# Editing a nanobody against a Micrococcales YdhG-like domain-containing protein

The target is a YdhG-like domain-containing protein from Micrococcales: MSRMGEVDEYVAGLDEPARSAIAAVYRVARATIPDAVEGRGYGMPALRYRDAALLSVMQAKAHLGLYPFSPAVIAALADELAGFDTAKGTIRFTPQHPLPDDLVERLVSLRRDEIDASVGGRR

The starting nanobody, numbered sequentially rather than by an antibody scheme: QWQLVESGGGLVQAGGSLRLSCTASGFTFSDMLVGWYRQTAGNEREWVAFIAWDGVELYADSVKGRFTISRDNAKNTVYLQMNSLKPEDTAVYYCATYELRDGSDVREKVYWGQGTPVTVSS

In silico complex, binder last:
């Protein structure tokens, strides 16, 4: 017997075009970090990795928001993010101006690396 | 130093309304991620509602259509408007905020208020 995870349940409740746009980001993220599991992070439905928040992607009123949960990750990719509005901890995009798949891969990989370094003491 | 202070709790008849407030100091309000939780004796805290600085709002199924979360940046305050209250809404209500930290500290840091009790009598 299966139940929808918290991310899948959230995405299933969205209308198009937000549903497909957010689902596409999660698809790339899950393919990149297959050990990620669904849960909550910072009060939002999120992917988790080694008991830390990895990624959340949410619909706001005027945009979609990707939350990598790391100001350092956003800073590290500042040049690649120049075409997108960023706020503290949030990258804004829309279905009409999506994040490229390779950028999503890099965002979530850098966050995974932070989590691994923190949890494992770099080993 | 940060503080979160909840207010607005009290005793109300079933079907009534209350407005809870959560006022923050030591955090920039525009950066706040705020959740409302509630707790009955002997149970874990239950998530109720969430608001992000960018307009995301989420609600637990048990309160959808009855509760509304909102914020007032000028007052550095988040509100929970609770309508059509039921006896099962009786709990201590807590606001919680989340602060993003640099990448060297990957675990969520949650800051809790002291709680505001709500009693809904039948």
């Amino acid at each position: 017997m299966s139940r929808m995870g918290e991310v899948d349940e959230y995405v299933a409740g969205l209308d198009e075009p937000a549903r497909s746009a957010i689902a596409a980001v999660y698809r790339v993220a899950r393919a990149t970090i297959p050990d990620a599991v669904e849960g909550r992070g910072y009060g939002m439905p999120a992917l988790r990795y080694r008991d830390a928040a990895l990624l959340s992607v949410m619909q706001a009123k005027a945009h979609l928001g990707l939350y990598p949960f790391s100001p350092a990750v956003i800073a590290a990719l500042a040049d690649e993010l120049a075409g997108f509005d960023t706020a503290k901890g949030t990258i804004r995009f829309t279905p009409q101006h999506p994040l490229p798949d390779d950028l999503v891969e890099r965002l979530v990989s850098l966050r995974r690396d932070e989590i691994d370094a923190s949890v494992g003491g770099r080993r | 130093q940060w503080q979160l202070v909840e207010s607005g709790g009290g005793l109300v008849q079933a079907g009534g309304s209350l407005r809870l407030s959560c006022t923050a100091s030591g955090f920039t309000f525009s950066d706040m991620l705020v959740g409302w939780y509630r707790q009955t004796a002997g149970n874990e805290r239950e998530w109720v509602a969430f608001i992000a600085w960018d307009g995301v709002e989420l609600y637990a199924d048990s309160v959808k259509g009855r509760f509304t979360i909102s914020r007032d940046n000028a007052k550095n305050t988040v509100y929970l408007q609770m309508n059509s209250l039921k006896p099962e809404d009786t709990a201590v209500y807590y606001c919680a905020t989340y602060e993003l930290r640099d990448g060297s500290d990957v675990r969520e840091k949650v800051y809790w208020g002291q709680g505001t009790p709500v009693t809904v009598s039948s």

All structures and binding effects here are computed, not measured.

## Round 1: A52W+E108L

The binder's Ala52, in CDR2, grazes target Tyr67, while Glu108, in CDR3, rests against target Tyr42 and forms a salt bridge with target Arg48. The pair of edits is strongly disfavored by the calculation.

No reliable pose emerges. Added bulk at 52, lost charge at 108 or both could be responsible.

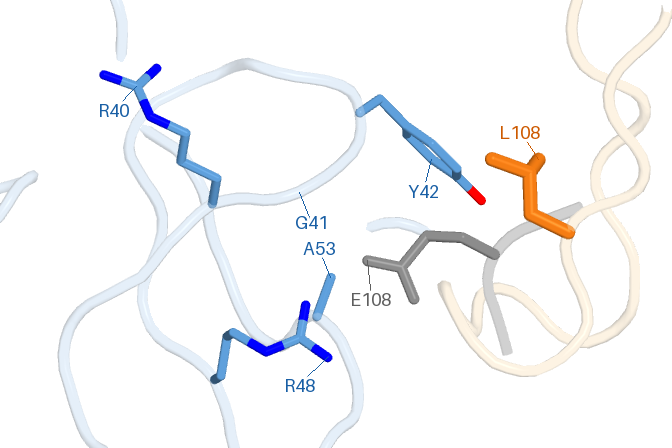
E108L beside target Tyr42 and Arg48, with the old side chain in gray, the new one in orange and target residues in blue. Dashes in these pictures mark polar contacts in a single prediction; some don't hold up in repeat predictions, and the text doesn't count them.

## Round 2: E108Y

This edit to the starting design replaces only Glu108, the partner of target Tyr42 and Arg48. Predicted affinity falls sharply.

The variant cannot be placed with confidence. Tyrosine is neutral and bulky, so it probably gives up the salt bridge without fitting the space that glutamate leaves.

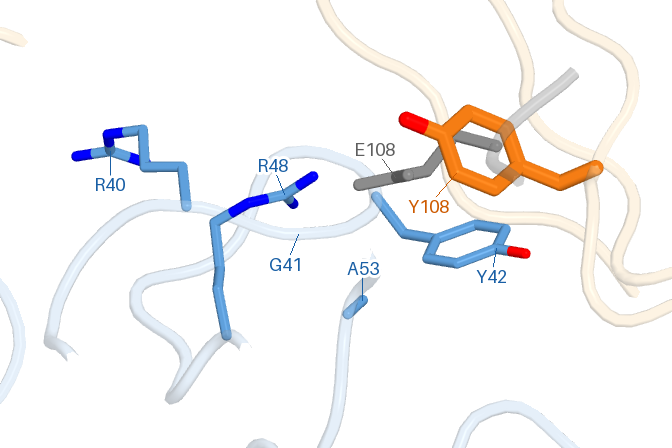
E108Y laid onto the earlier design's pose, near target Tyr42 and Arg48.

## Round 3: L58D+E108S

Leu58, in CDR2, lies against target Tyr10, Pro45 and Met58, and Glu108 again starts out paired with target Arg48. The variant underperforms the starting design in silico.

Asp58 keeps only the Met58 contact. Ser108 touches and hydrogen-bonds to target Tyr42 but makes no salt bridge, and binder Val106 loses its hold on target Arg111. A charge on a hydrophobic patch and a missing ion pair are both plausible costs, which this round cannot separate.

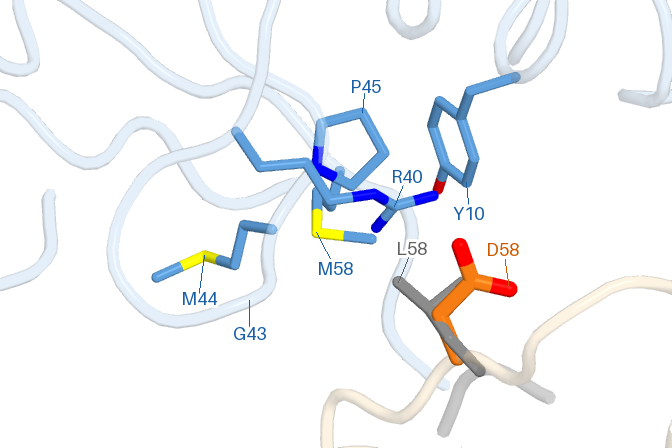
L58D with target Tyr10, Pro45 and Met58.

## Round 4: D54Y+Y98I

Asp54, in CDR2, hydrogen-bonds to target His63 and Tyr67. Tyr98, in CDR3, covers target Tyr42 and Gly43. The predicted effect of replacing both is strongly negative.

There is no trustworthy pose to inspect. The edits remove a small hydrogen-bond acceptor and a flat ring together, and either loss may matter.

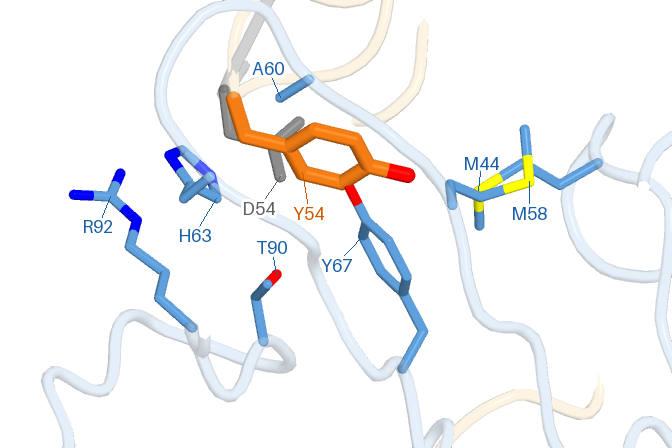
D54Y overlaid on the earlier design's pose, near target His63 and Tyr67.

## Round 5: D54V

Here Asp54 alone changes, trading the carboxylate that bonds to target His63 and Tyr67 for a branched hydrocarbon. The edit is predicted to weaken binding.

Val54 only brushes target Ala60 and Lys61. Its side chain cannot form hydrogen bonds, and it apparently finds too little packing to compensate.

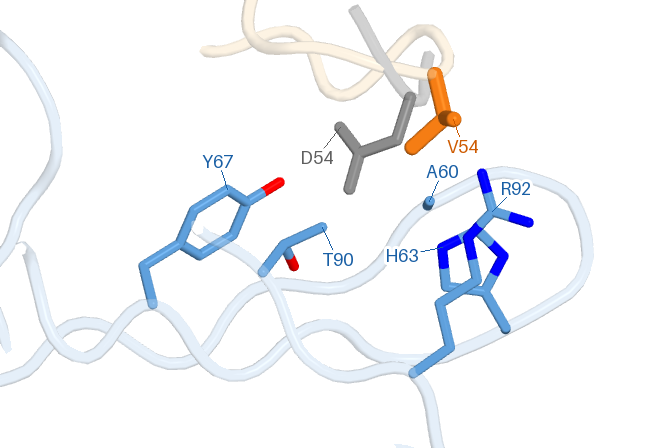
D54V among target Ala60, His63 and Tyr67.

## Round 6: D54G

Glycine removes the Asp54 side chain that reaches target His63 and Tyr67. Predicted affinity falls relative to the starting design.

Gly54 makes no lasting contact with the target. Glycine often suits tight turns, but any such benefit seems too small to replace the aspartate's interactions.

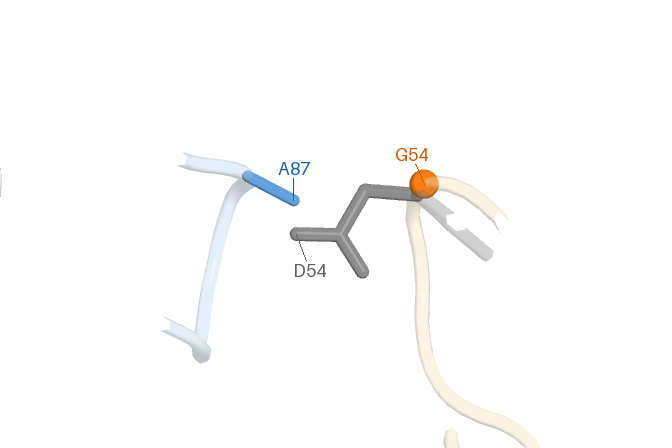
D54G with target Ala87, the old binder laid onto the new pose.

## Round 7: A52Q+L58V

Binder Ala52 has only marginal contact with target Tyr67, whereas Leu58 spans target Tyr10, Pro45 and Met58. The combination is disfavored by the calculation.

Gln52 hydrogen-bonds to target Tyr67 and Thr90, and Val58 meets target Met58 and Ala60 but not Tyr10 or Pro45. Binder Asp31 also loses its salt bridge to target Lys88. The new hydrogen bonds seem not to repay these losses, though neither edit can be blamed alone.

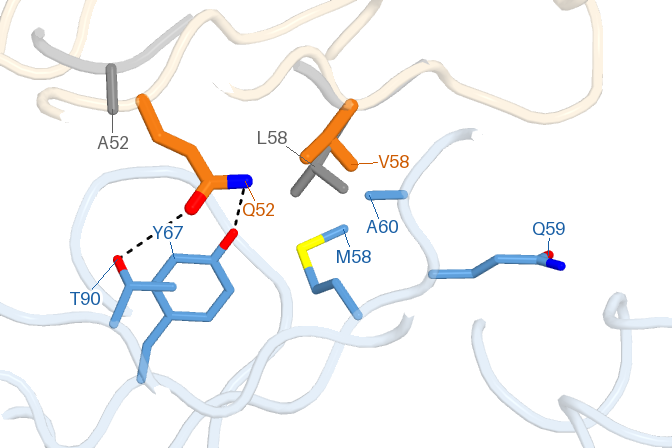
A52Q+L58V with target Met58, Ala60, Tyr67 and Thr90, the old binder laid onto the new pose.

## Round 8: D54N

Asparagine keeps roughly the shape of Asp54, the hydrogen-bond partner of target His63 and Tyr67, but carries no charge. Predicted affinity falls steeply.

No dependable pose is found. Together with valine and glycine, this suggests that the carboxylate itself matters. The contacts do not explain why the closest mimic fares worse than those two.

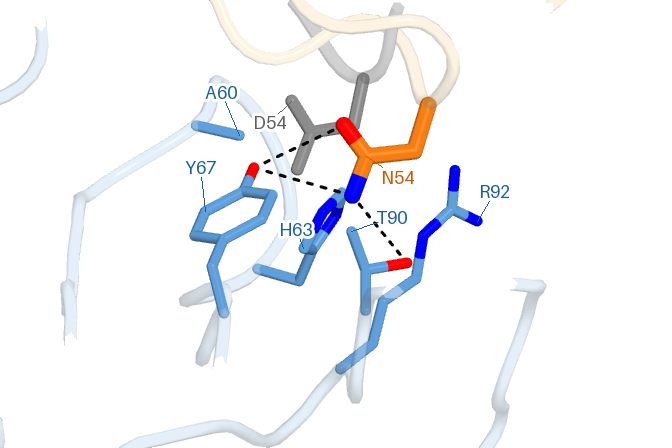
D54N near target His63, Tyr67 and Arg92.

## Round 9: E108D

This edit keeps the charge of Glu108 but shortens the side chain that lies along target Tyr42 and reaches Arg48. The predicted effect is negative.

Asp108 makes only glancing contact with either residue, and binder Tyr98 loses contact with target Gly43. Charge alone appears insufficient, since glutamate's extra methylene probably provides the reach for the salt bridge.

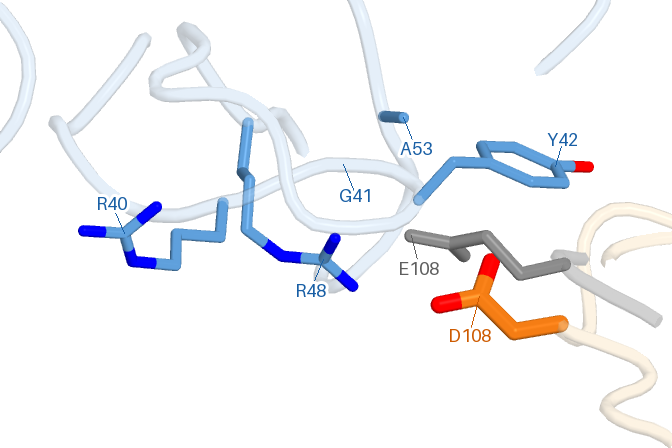
E108D beside target Tyr42 and Arg48.

## Round 10: L33A

Leu33, in CDR1, leans on target Tyr42, and alanine cuts it back to a methyl group. The variant outperforms the starting design in silico and becomes the best design so far.

Ala33 hardly reaches Tyr42, but binder Trp53 gains contacts with target Met44 and Phe69, and Asp54 settles against target Tyr67. The smaller residue may let CDR2 sit more snugly, outweighing the direct contact it gives up.

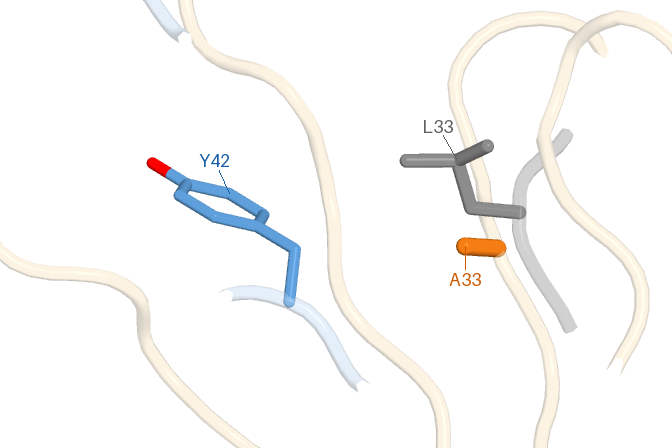
L33A next to target Tyr42.

## Round 11: A52W

With L33A carried forward, binder Ala52 sits directly against target Tyr67. Tryptophan here is predicted to weaken binding greatly.

Trp52 contacts target Met44, Tyr67 and Phe69, exactly the residues that neighboring Trp53 loses. The new ring seems to displace an already useful one, and a new salt bridge from binder Asp54 to target Arg92 does not rescue the variant.

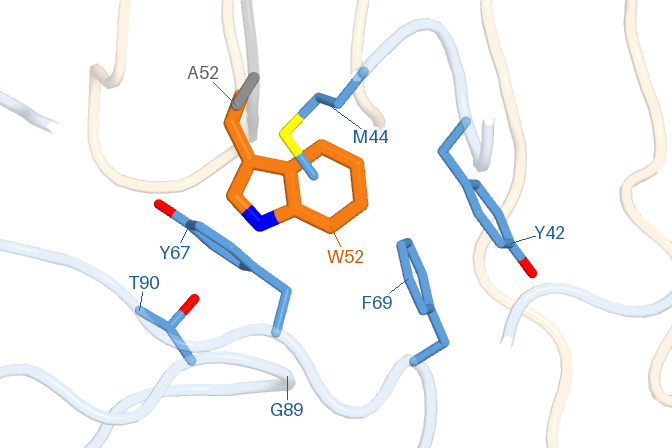
A52W among target Met44, Tyr67 and Phe69.

## Round 12: F50M

Phe50, in CDR2, lies over the target loop residues Tyr42, Gly43 and Met44. With methionine, predicted affinity is essentially unchanged, so the best design so far keeps phenylalanine.

Met50 still contacts Gly43 and Met44, though not Tyr42. A flexible hydrophobic side chain of similar size can apparently do much the same job.

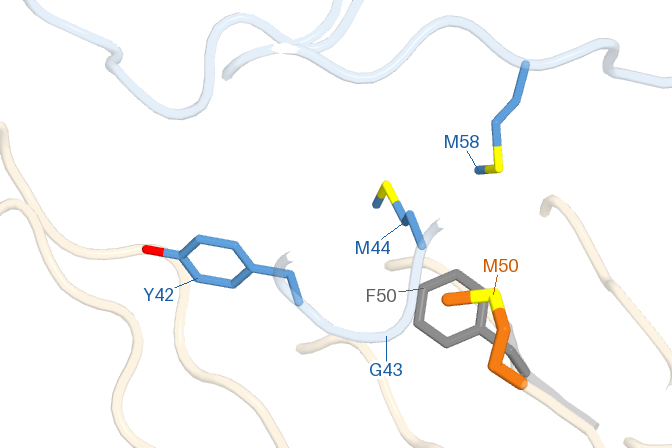
F50M against target Tyr42, Gly43 and Met44.

## Round 13: F50W

The same Phe50, on target Tyr42, Gly43 and Met44, now becomes a larger aromatic. This variant underperforms the L33A design by a wide margin in silico.

Trp50 retains those contacts and adds a hydrogen bond to the backbone of target Tyr42, so the contacts do not explain the result. Since methionine is tolerated, excess bulk is one possibility.

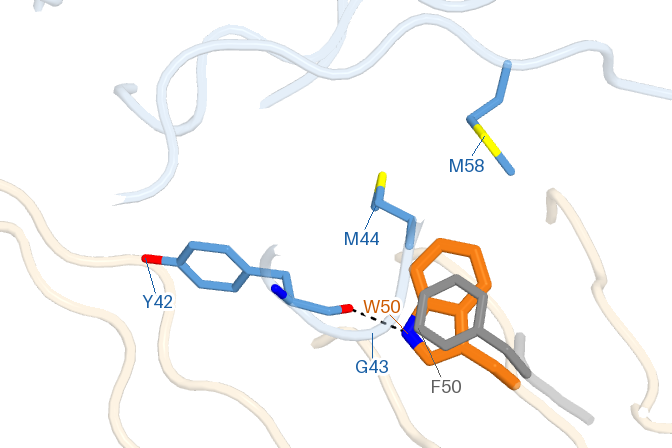
F50W against target Tyr42, Gly43 and Met44.

## Round 14: R101P

Arg101, in CDR3, only skims target Pro71. Proline is favored by the calculation and joins L33A in the best design so far.

Pro101 nestles against target Tyr42 and Phe69, while binder Leu100 lets go of Phe69 and Pro71. Binder Arg107 gains contact with target Ala52 and a hydrogen bond to the backbone of target Asp51. Proline packs well against aromatic rings and restricts the backbone, and either property could help here.

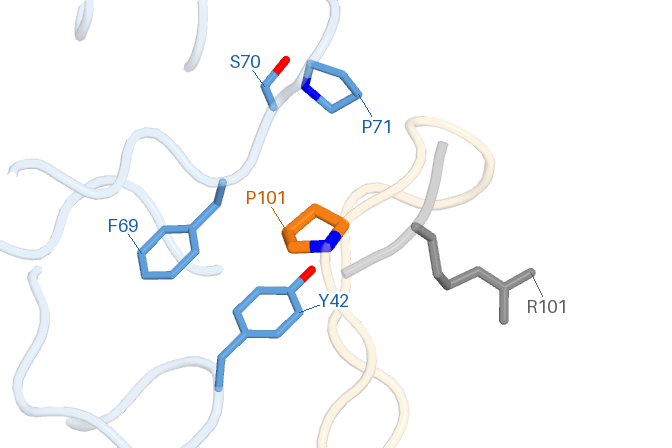
R101P with target Tyr42, Phe69 and Pro71.

## Round 15: Y98W+E99R

Binder Tyr98 rests on target Tyr42 and Gly43, while its neighbor Glu99 scarcely meets Tyr42. Predicted affinity rises, and both edits enter the best design so far.

Trp98 has the same partners as the tyrosine, and Arg99 stays peripheral, so the contacts reveal no clear cause. A broader ring may cover the target loop better, or the charge reversal may help, but neither edit is tested alone.

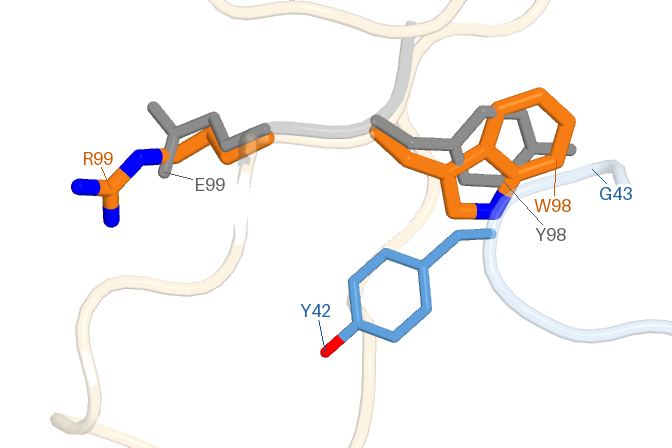
Y98W+E99R beside target Tyr42 and Gly43.

## Round 16: P101D

Aspartate replaces the binder's Pro101, which sits against target Tyr42 and Phe69. The predicted effect is negative, and proline stays.

Asp101 finds no stable partner, and binder Leu100 returns to target Phe69. Both arginine and aspartate trail proline, which suggests that this aromatic patch prefers a compact, nonpolar ring to a charged side chain.

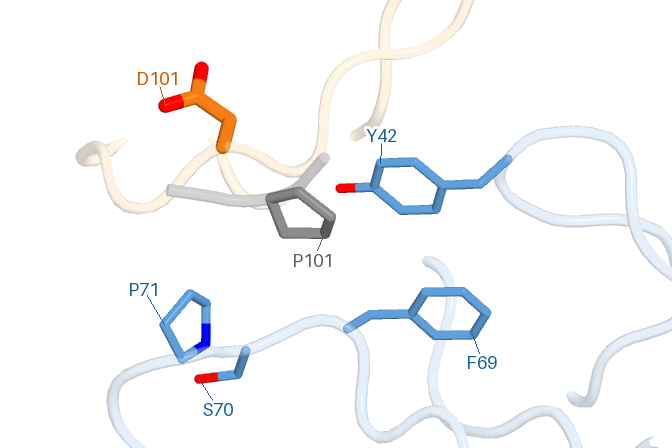
P101D near target Tyr42 and Phe69.

## Round 17: D54A

In the best design so far, Asp54 both touches and hydrogen-bonds to target Tyr67. Alanine is heavily disfavored by the calculation.

The model settles on no convincing pose. As with the earlier replacements, loss of the carboxylate is the likely cause, and the edits carried forward do not seem to make it dispensable.

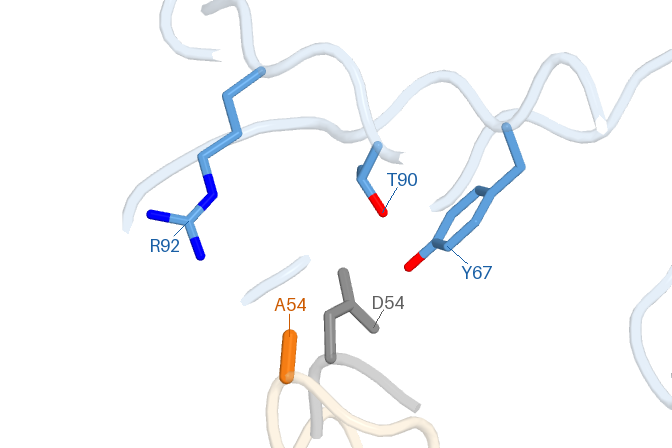
D54A laid onto the earlier design's pose, with target Tyr67, Thr90 and Arg92.

## Round 18: E108M

Binder Glu108 still lies along target Tyr42 and pairs with Arg48, and methionine offers similar length without charge. The edit is predicted to weaken binding substantially and is not kept.

Met108 preserves the Tyr42 contact but loses the salt bridge, while binder Ser30 and Trp53 lose contacts with target Lys88. Read alongside E108D, this suggests that the position needs both reach and negative charge.

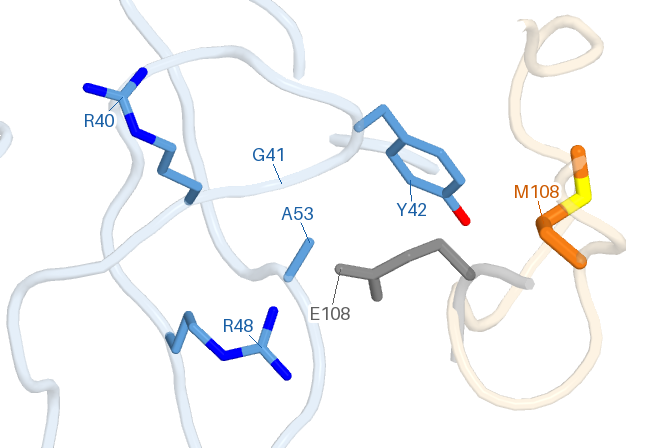
E108M beside target Tyr42 and Arg48.

## The final design and what the predictions favor

The best design overall carries L33A+Y98W+E99R+R101P and far outperforms the starting nanobody in silico, with a confidently modelled interface.

Its sequence is: QWQLVESGGGLVQAGGSLRLSCTASGFTFSDMAVGWYRQTAGNEREWVAFIAWDGVELYADSVKGRFTISRDNAKNTVYLQMNSLKPEDTAVYYCATWRLPDGSDVREKVYWGQGTPVTVSS

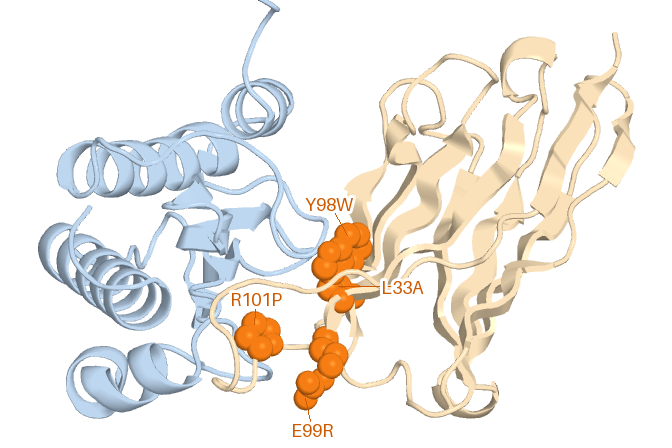
The whole final complex, with the target in pale blue, the binder in pale orange and the side chains that differ from the start as orange spheres.

The predictions favor two acidic anchors on the binder: Asp54, hydrogen-bonded to target Tyr67, and Glu108, long enough to pair with target Arg48. Every variant that changes either is disfavored, even with the conservative D54N or E108D.

They also favor well-fitted nonpolar packing around the target's Tyr42 to Met44 loop and Phe69. The binder supplies this with Trp53, Pro101, phenylalanine or methionine at 50, and Trp98, which is favored in combination with Arg99. Alanine at 33 appears to leave room for that fit. Binder Leu58 covers target Tyr10, Pro45 and Met58 and seems worth keeping, though it is changed only in paired edits. Binder Val106 meets the target helix at Glu114, Ile115 and Ser118, but like Trp53 it is never varied.

The calculations argue against neutralizing either anchor, shortening Glu108, placing a charge at 101, or putting tryptophan at 50 or 52, where added contacts come with a large loss of predicted affinity.